# Designing a minibinder for a greasy, arginine-rich patch on a head-tail adaptor protein

Some binding sites ask for one kind of chemistry. This one asks for two. Part of the surface is nonpolar and rewards side chains that can cover it and keep water out. Around that part sit positively charged arginines and lysines, which call for negatively charged partners. A small binder has to satisfy both with very few residues.

The target is a head-tail adaptor protein from Vibrionaceae, a family of proteins that help connect the head and tail of a phage particle. The binder is a 72-residue minibinder. Every structure and every outcome described here was computed by a model, and none was measured in a laboratory.

Target sequence: MARRIITAKRAVNIMQNCTVNLYIDGGVEKDGRWQSERTLIGENVGATKQRAKASQIARFERGGERKEGWSRLFLDSEPSQAPDWVETGGEMYKVYDVDFRPSRVYFAIIMAREL

Starting binder sequence: EDWEDFDFEEKFAELPDYAEIRARLQPRFLRLLDEVEDLMDEGGEEEAERLFEETMREFVRILEEEKRRRRR

Modelled complex:
């Protein structure tokens, strides 16, 4: 299991077509008040990005929201936690699903462009 | 055989069009990831691993062949 994950991360790195910045939603306390901020948890992470298949996004579109730029992203490394946002190519993507289970060969994300 | 131990950037640095060759292999890599995911979802983890390893070894063979065709 560990060998397969290492192998997949290296393959994604070798075959990468983009780099991404990874963020989580969060906040900080300033002057006794809570403020929402995105926190960078990964910078210039190697990745392979592709158009998401209709079957991969169907459940997210049934909610009546239409999004553009649905993508599936494979990371070359495991982030410290599941990201909420991905920035690449000058665009910000909202994360809708992550699959970082140890039984998987790779670290996969379903995301769509934030309008 | 042990493609995972290769430093591709170092080993293939002499190929003047390595990035271009890599870009040509990316569509096949993306299809591989889709196939692996489908196999994993069906419980075919061993087959997914074999397909992944076979394809990556083939990518190494392609890159090595391109390197051999270019005189140094």
């Amino acid at each position: 299991m560990a060998r397969r994950i290492i192998t997949a991360k290296r393959a994604v790195n070798i075959m990468q077509n983009c780099t991404v910045n990874l963020y989580i939603d969060g906040g900080v306390e300033k002057d006794g008040r809570w403020q929402s901020e995105r926190t960078l948890i990964g910078e210039n992470v190697g990745a392979t990005k592709q158009r998401a298949k209709a079957s991969q996004i169907a459940r997210f579109e049934r909610g009546g929201e239409r999004k553009e730029g649905w993508s599936r992203l494979f990371l070359d490394s495991e982030p410290s936690q599941a990201p909420d946002w991905v920035e690449t190519g000058g665009e910000m993507y909202k994360v809708y699903d992550v699959d970082f289970r140890p039984s998987r060969v790779y670290f996969a994300i379903i995301m769509a462009r934030e309008l | 055989e042990d493609w995972e131990d290769f430093d591709f950037e170092e080993k293939f640095a002499e190929l003047p069009d390595y990035a271009e060759i890599r870009a040509r292999l990316q569509p096949r890599f993306l299809r591989l990831l889709d196939e692996v995911e489908d196999l994993m979802d069906e419980g075919g983890e061993e087959e997914a691993e074999r397909l992944f390893e076979e394809t990556m070894r083939e990518f190494v063979r392609i890159l090595e062949e391109e390197k051999r065709r270019r005189r140094r």

On the target, A11, I14 and M15 form much of the nonpolar surface, while R10, K53, R72 and R104 supply positive charge. In the starting model, the binder's W3, F8, F29, F52, M56 and F59 cover the nonpolar part. Its E37, D38 and D41 form salt bridges with R72, K53 and R104. Each round below changed a few binder residues and compared the result with the parent sequence, meaning the best design so far.

## E37Q and M40A

These two changes on helix 2 were predicted to destabilize the complex, so the parent sequence stayed as it was. In the parent, E37 made a salt bridge with the target's R72 and a hydrogen bond to Q56, and M40 packed against R104. The model could not place either replacement with confidence. Glutamine is similar in size to glutamate but has no charge to offer R72, and alanine is much smaller than methionine. Either loss may have contributed.

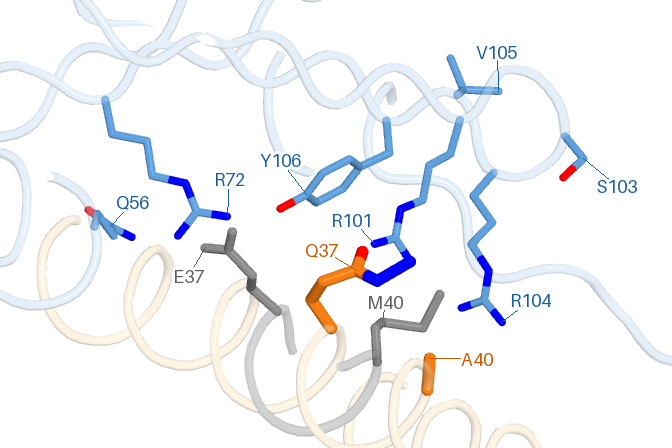
Close-up of E37Q and M40A near target residues Q56, R72 and R104, with the old side chains in gray, the new ones in orange and the target in blue. These views use one predicted model apiece and draw its polar contacts as dashes; the description keeps to bonds found in a majority of the models.

## F8V and L25T

Computed binding went down with this pair, and neither change was kept. F8, on helix 1, had packed against the target's I14, whereas L25, on helix 2, made only marginal contact with M15. No reliable placement came back for the variant. Valine is smaller than phenylalanine and would probably cover less of I14, though the round does not separate the two changes.

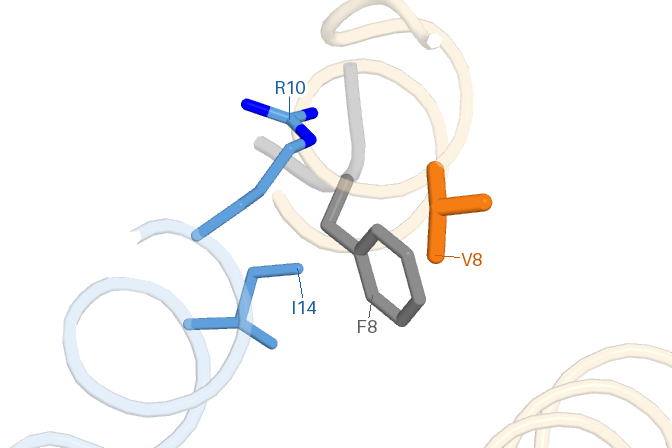
Close-up of F8V near target residues R10 and I14, with the variant laid onto the earlier design's pose.

## F6M, D7G and F59T

This triple change ranked worse in the predictions, and the parent sequence was retained. F6 sits in the N-terminal loop, where its backbone, not its side chain, hydrogen-bonded to the target's R10. Its neighbor D7 made slight contact with the same arginine. F59, on helix 3, packed against M15. The variant's interface was not modelled confidently. One plausible cost is F59T, which puts a small polar side chain where a large nonpolar one had met M15.

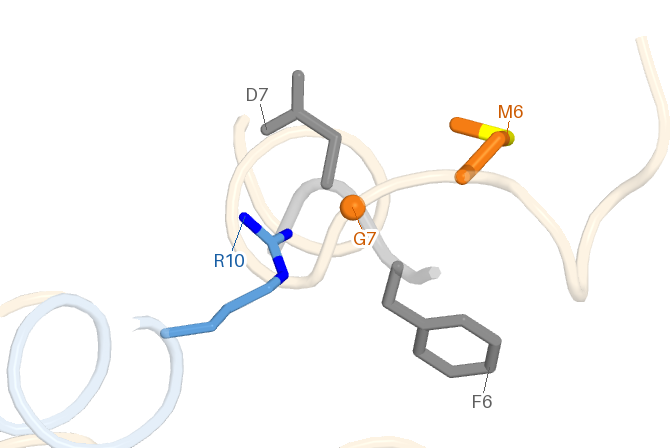
Close-up of F6M and D7G near target residue R10, with the variant laid onto the earlier design's pose.

## R22D and Q26R

The model expected weaker binding from these helix 2 changes, and they were dropped. The long side chain of R22 had packed on the target's M15. One turn along, Q26 used its side chain to hydrogen-bond to the backbone of M15 and Q16, and it also packed on N17. The new residues had no dependable pose. Aspartate is short and charged, so it is probably a poor cover for M15. What Q26R did by itself is unknown.

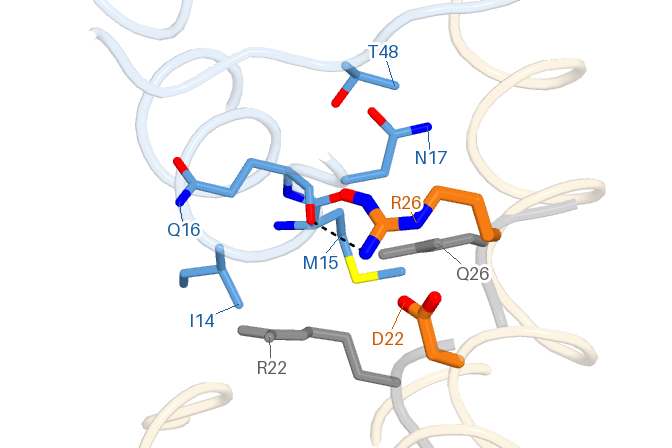
Close-up of R22D and Q26R near target residues I14, M15, Q16 and N17.

## E4R and L33F

Together these changes were predicted to destabilize the complex, leaving the parent sequence in place. E4, in the N-terminal loop, had hydrogen-bonded to the target's T7, and L33, on helix 2, had packed on F74. Confidence in the variant's placement was poor. E4R swaps a negative charge for a positive one in a region that includes the target's R10, so repulsion is a reasonable suspect. The larger ring at position 33 could also have fitted badly.

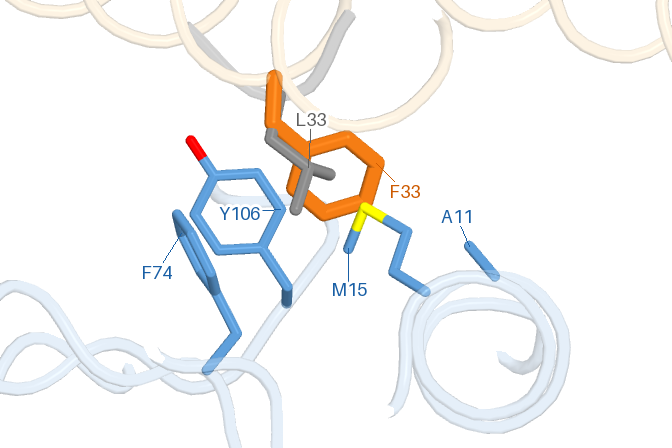
Close-up of L33F near target residues A11, M15, F74 and Y106.

## Q26A, F29D and D34A

Here too computed binding went down, and none of the three changes was carried forward. F29, in the middle of helix 2, had packed against the target's A11, V12, M15 and T48. Q26 had its hydrogen bonds to the backbone of M15 and Q16, while D34 only brushed past Q50, K53 and Q56. The model did not commit to a pose for the variant. F29D places a charge against a largely nonpolar surface, which is the likeliest problem, although the other two changes came with it.

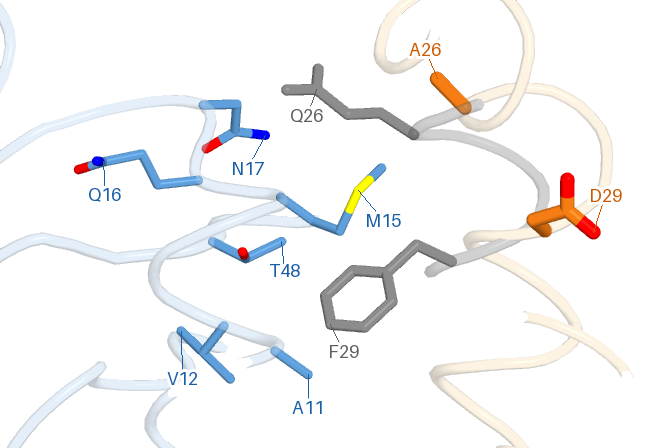
Close-up of Q26A and F29D near target residues A11, V12, M15 and T48, with the variant laid onto the earlier design's pose.

## Q26L and F29L

This pair ranked worse as well, by the model's reckoning, and the parent sequence was unchanged. The same two positions were involved, this time with nonpolar replacements. Again the variant lacked a trustworthy placement. Leucine keeps F29's nonpolar character but not its broad aromatic ring, which suggests that greasiness alone may not be enough there. Because Q26L was made at the same time, that remains an inference.

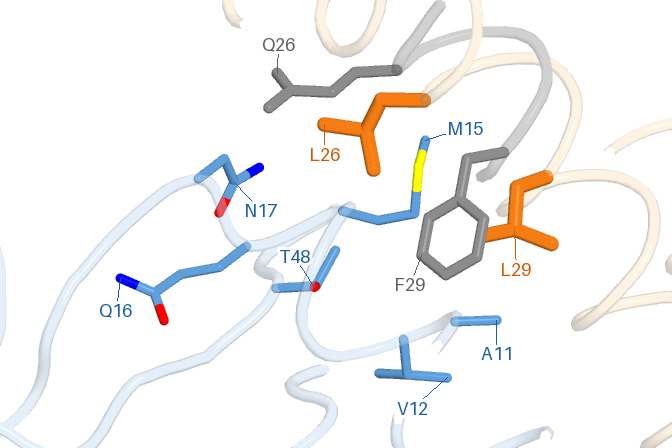
Close-up of Q26L and F29L near target residues A11, V12, M15 and T48.

## D34T and V36T

Two threonines on helix 2 were predicted to weaken the complex, and both were discarded. D34 had made only light contact with the target's Q50, K53 and Q56, while V36 had packed on V105. No firm pose emerged for either threonine. V36T replaces a nonpolar side chain with a polar one of similar size, which may suit V105 less well.

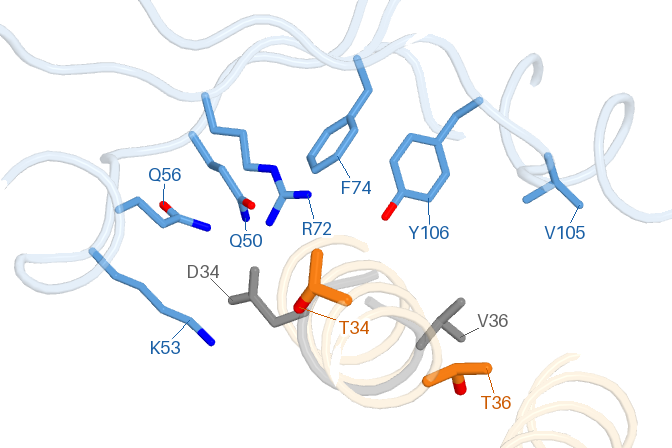
Close-up of D34T and V36T near target residues K53, Q56, V105 and Y106.

## R22L and D34S

This combination was predicted to stabilize the complex, and both changes became part of the parent sequence. S34 formed a hydrogen bond to the target's K53, where D34 had made only passing contact. L22 touched I14 and M15 lightly, less than R22's packing on M15. Elsewhere, E37 gained packing on F74 but lost its packing on R72, and Q26 gave up its hydrogen bond to the backbone of Q16. The new S34 bond may be part of the gain, but the round cannot credit either change alone.

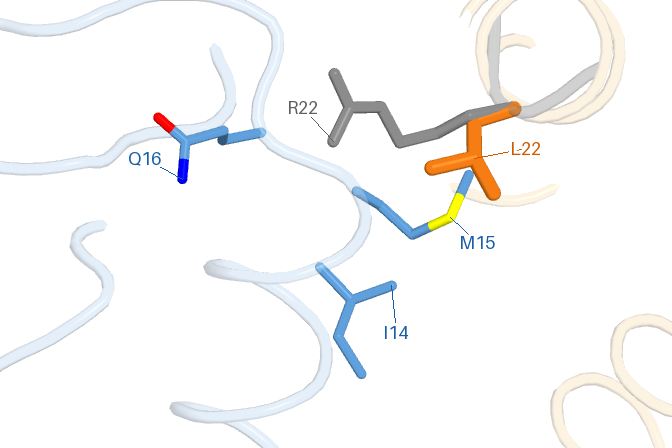
Close-up of R22L near target residues I14, M15 and Q16.

## L30A, D38N and E64D

Against the new parent, these three changes ranked far worse in the predictions, and none was kept. L30, on helix 2, had packed on the target's Q50 while its backbone hydrogen-bonded to the same residue. D38 had a salt bridge with K53, and E64, on helix 3, had no steady contact with the target. The model lost confidence in the interface. Alanine offers less surface than leucine, and asparagine lacks the charge that paired with K53, so either could have been costly.

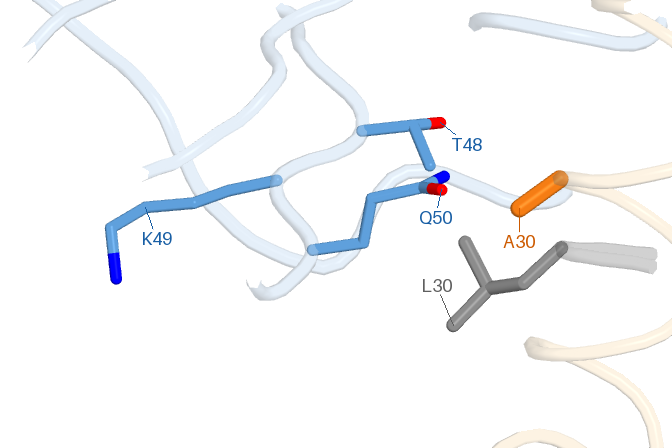
Close-up of L30A near target residues T48, K49 and Q50.

## E4K and L33V

Computed binding fell sharply, and the parent sequence carried on without these changes. By this stage E4 both hydrogen-bonded to and packed on the target's T7, with its backbone also bonded to R10. L33 packed on T48 and F74. The variant's pose was not resolved with confidence. Lysine, like the arginine tried earlier, brings positive charge close to R10. Valine is smaller than leucine, so position 33 has now been tried both larger and smaller without success, each time alongside a charge reversal at position 4.

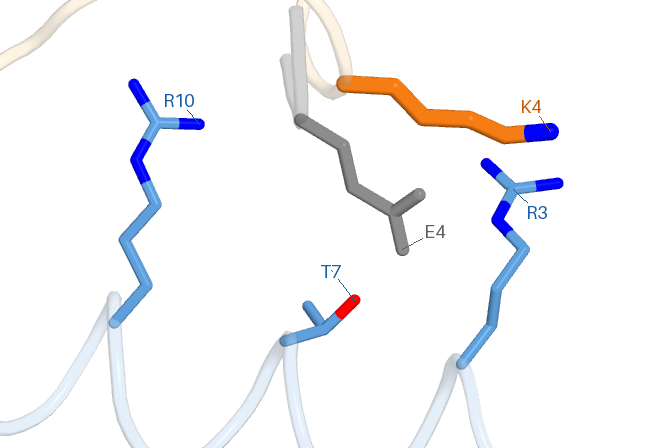
Close-up of E4K near target residues R3, T7 and R10, with the variant laid onto the earlier design's pose.

## S34T, V36R and M56R

The model predicted a large loss of stability from this trio, which was rejected. S34 had its hydrogen bond to the target's K53, V36 lightly touched Y106, and M56, on helix 3, packed on A11. None of the replacements could be placed reliably. M56R puts a charged side chain against a small nonpolar residue, a probable mismatch, but its share of the loss cannot be isolated.

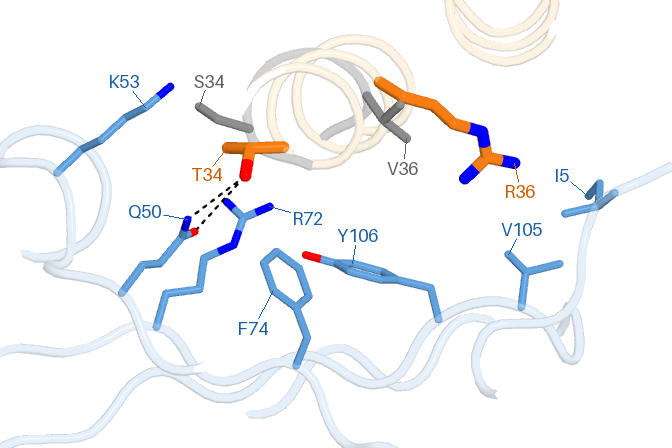
Close-up of S34T and V36R near target residues K53, F74, V105 and Y106.

## Q26M, F29L and D41G

This set came out far worse in the computed ranking, and the parent sequence held. Q26 had hydrogen-bonded to the backbone of the target's M15, F29 had covered A11, V12, M15 and T48, and D41 had a salt bridge with R104. The variant yielded no well-supported pose. Glycine has no side chain with which to meet R104, and leucine again removed the ring at position 29. Q26M cannot be judged from this round.

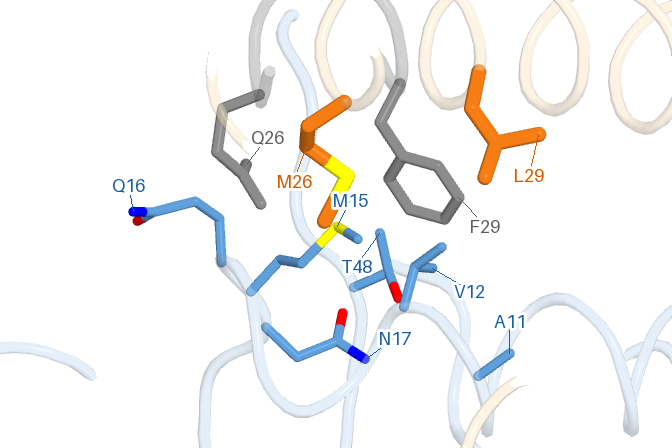
Close-up of Q26M and F29L near target residues A11, V12, M15 and T48.

## E4T and F29M

A steep drop in computed binding followed, and neither change survived. E4 had made its contacts with the target's T7 and R10, and F29 its broad contact with A11, V12, M15 and T48. The model was unsure where the altered binder should sit. Threonine removes the negative charge near R10, while methionine is nonpolar but not aromatic. Both are plausible causes.

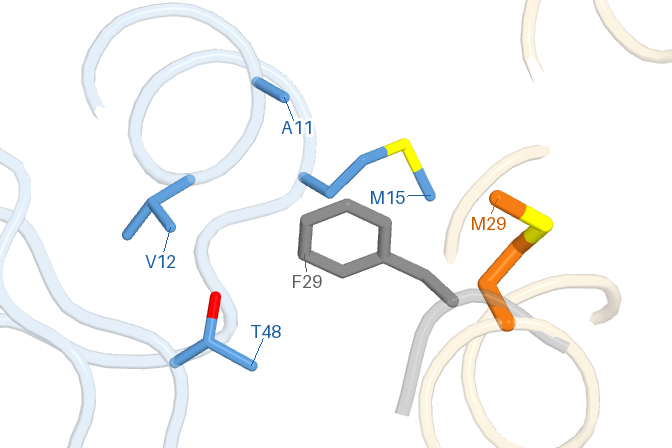
Close-up of F29M near target residues A11, V12, M15 and T48, with the variant laid onto the earlier design's pose.

## Y18F and F52M

These changes were predicted to destabilize the complex strongly, so the parent sequence was left alone. Y18, on helix 2, had barely reached the target's I14. F52, on helix 3, had packed on T7, A8 and A11. The variant could not be docked with any certainty. Both replacements are nonpolar and fairly conservative, and the contacts do not explain so large a loss.

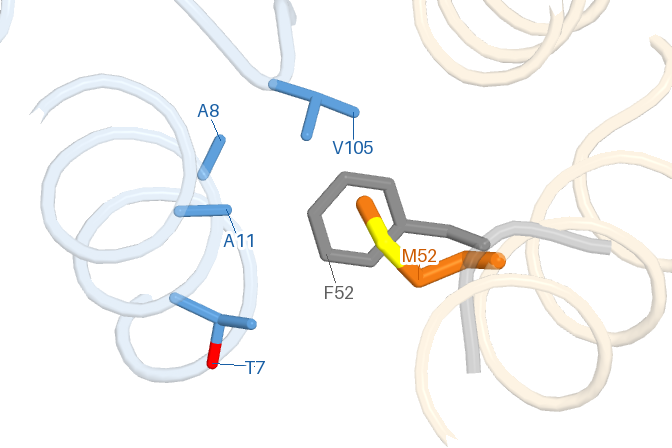
Close-up of F52M near target residues T7, A8 and A11, with the variant laid onto the earlier design's pose.

## E4D and Y18G

The pair ranked better in the predictions, and both changes entered the parent sequence. D4 kept the backbone hydrogen bond to the target's R10 but lost E4's contacts with T7. G18 made no steady contact, replacing a tyrosine that had made little. Meanwhile L22 now packed on M15, and Q26 regained its hydrogen bond to the backbone of Q16. Aspartate preserves the negative charge near R10, which may be why it was tolerated. The contacts do not show which change produced the improvement.

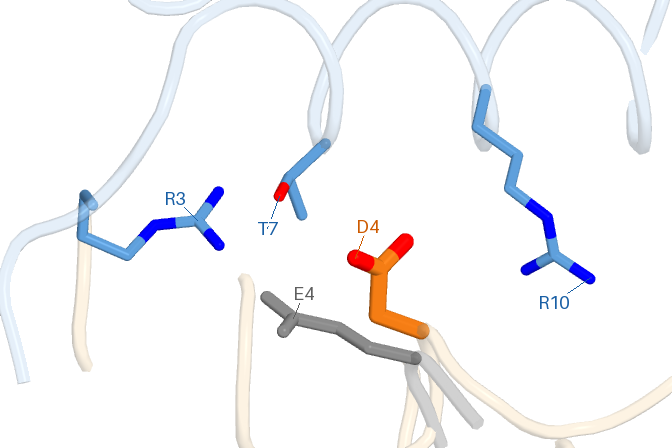
Close-up of E4D near target residues R3, T7 and R10.

## L22R, Q26M and F52L

Computed binding went up again, and all three changes were adopted. R22, restored to the starting residue, now hydrogen-bonded through its side chain to the backbone of the target's I14 and Q16 and packed on M15. M26 gave up Q26's hydrogen bonds but packed on M15 and N17. L52 still packed on A8, though no longer on A11. Elsewhere W3 gained packing on R10 and I14, F12 gained packing on M15, and L30 lost its packing on T48. The new R22 bonds may help offset those lost at position 26, but the three effects cannot be separated.

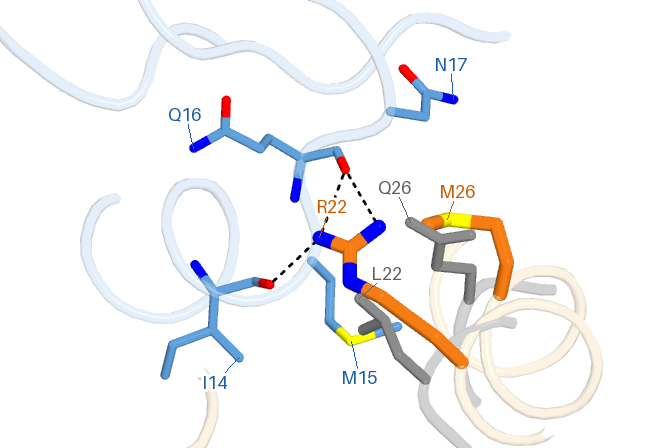
Close-up of L22R and Q26M near target residues I14, M15, Q16 and N17.

## The final design

The last parent sequence is the best design overall, and it is predicted to bind far better than the starting one. It differs from the start by E4D, Y18G, Q26M, D34S and F52L.

Final binder sequence: EDWDDFDFEEKFAELPDGAEIRARLMPRFLRLLSEVEDLMDEGGEEEAERLLEETMREFVRILEEEKRRRRR

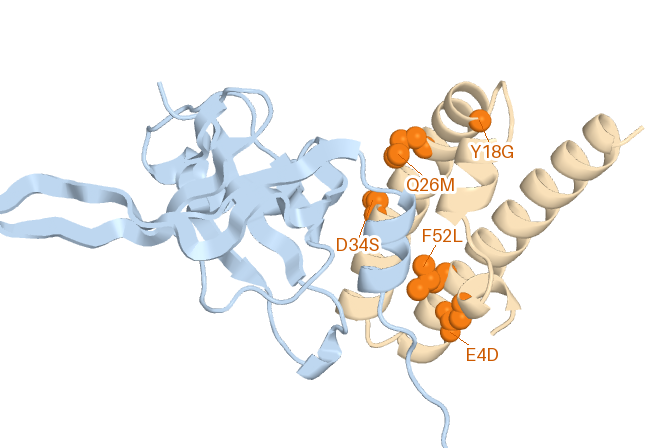
The whole final complex, with the target in pale blue, the binder in pale orange and the side chains that differ from the start shown as orange spheres.

## What this target wants from a binder

The predictions favor a nonpolar core facing the target's A11, I14 and M15. Phenylalanine at position 29 is the most consistent signal, since aspartate, leucine and methionine all ranked worse there, though always with other changes present. W3, F8, M56 and F59 also serve this surface, and swapping F8 for a smaller residue, or M56 or F59 for a polar one, coincided with losses. Leucine remains the favored choice at positions 30 and 33.

Around that core, the predictions favor keeping negative charge opposite the target's basic residues: E37 for R72, D38 for K53 and D41 for R104. Every set that neutralized one of these ranked worse. Position 4 also seems to want an acid, because arginine, lysine and threonine accompanied losses while aspartate appeared in a gain.

Some positions look more forgiving. Position 22 accepted arginine or leucine, but not aspartate in the one pair that tried it. Position 26 accepted methionine once F29 was left intact, and position 52 accepted leucine. Serine at position 34 came with a hydrogen bond to K53 and a better ranking, while threonine there appeared only in sets that lost.

What the predictions advise against is placing charge on the nonpolar patch, adding positive charge near R10, or trimming the large side chains that cover the target. Because changes were always made in groups, these are patterns to test one residue at a time, not settled rules.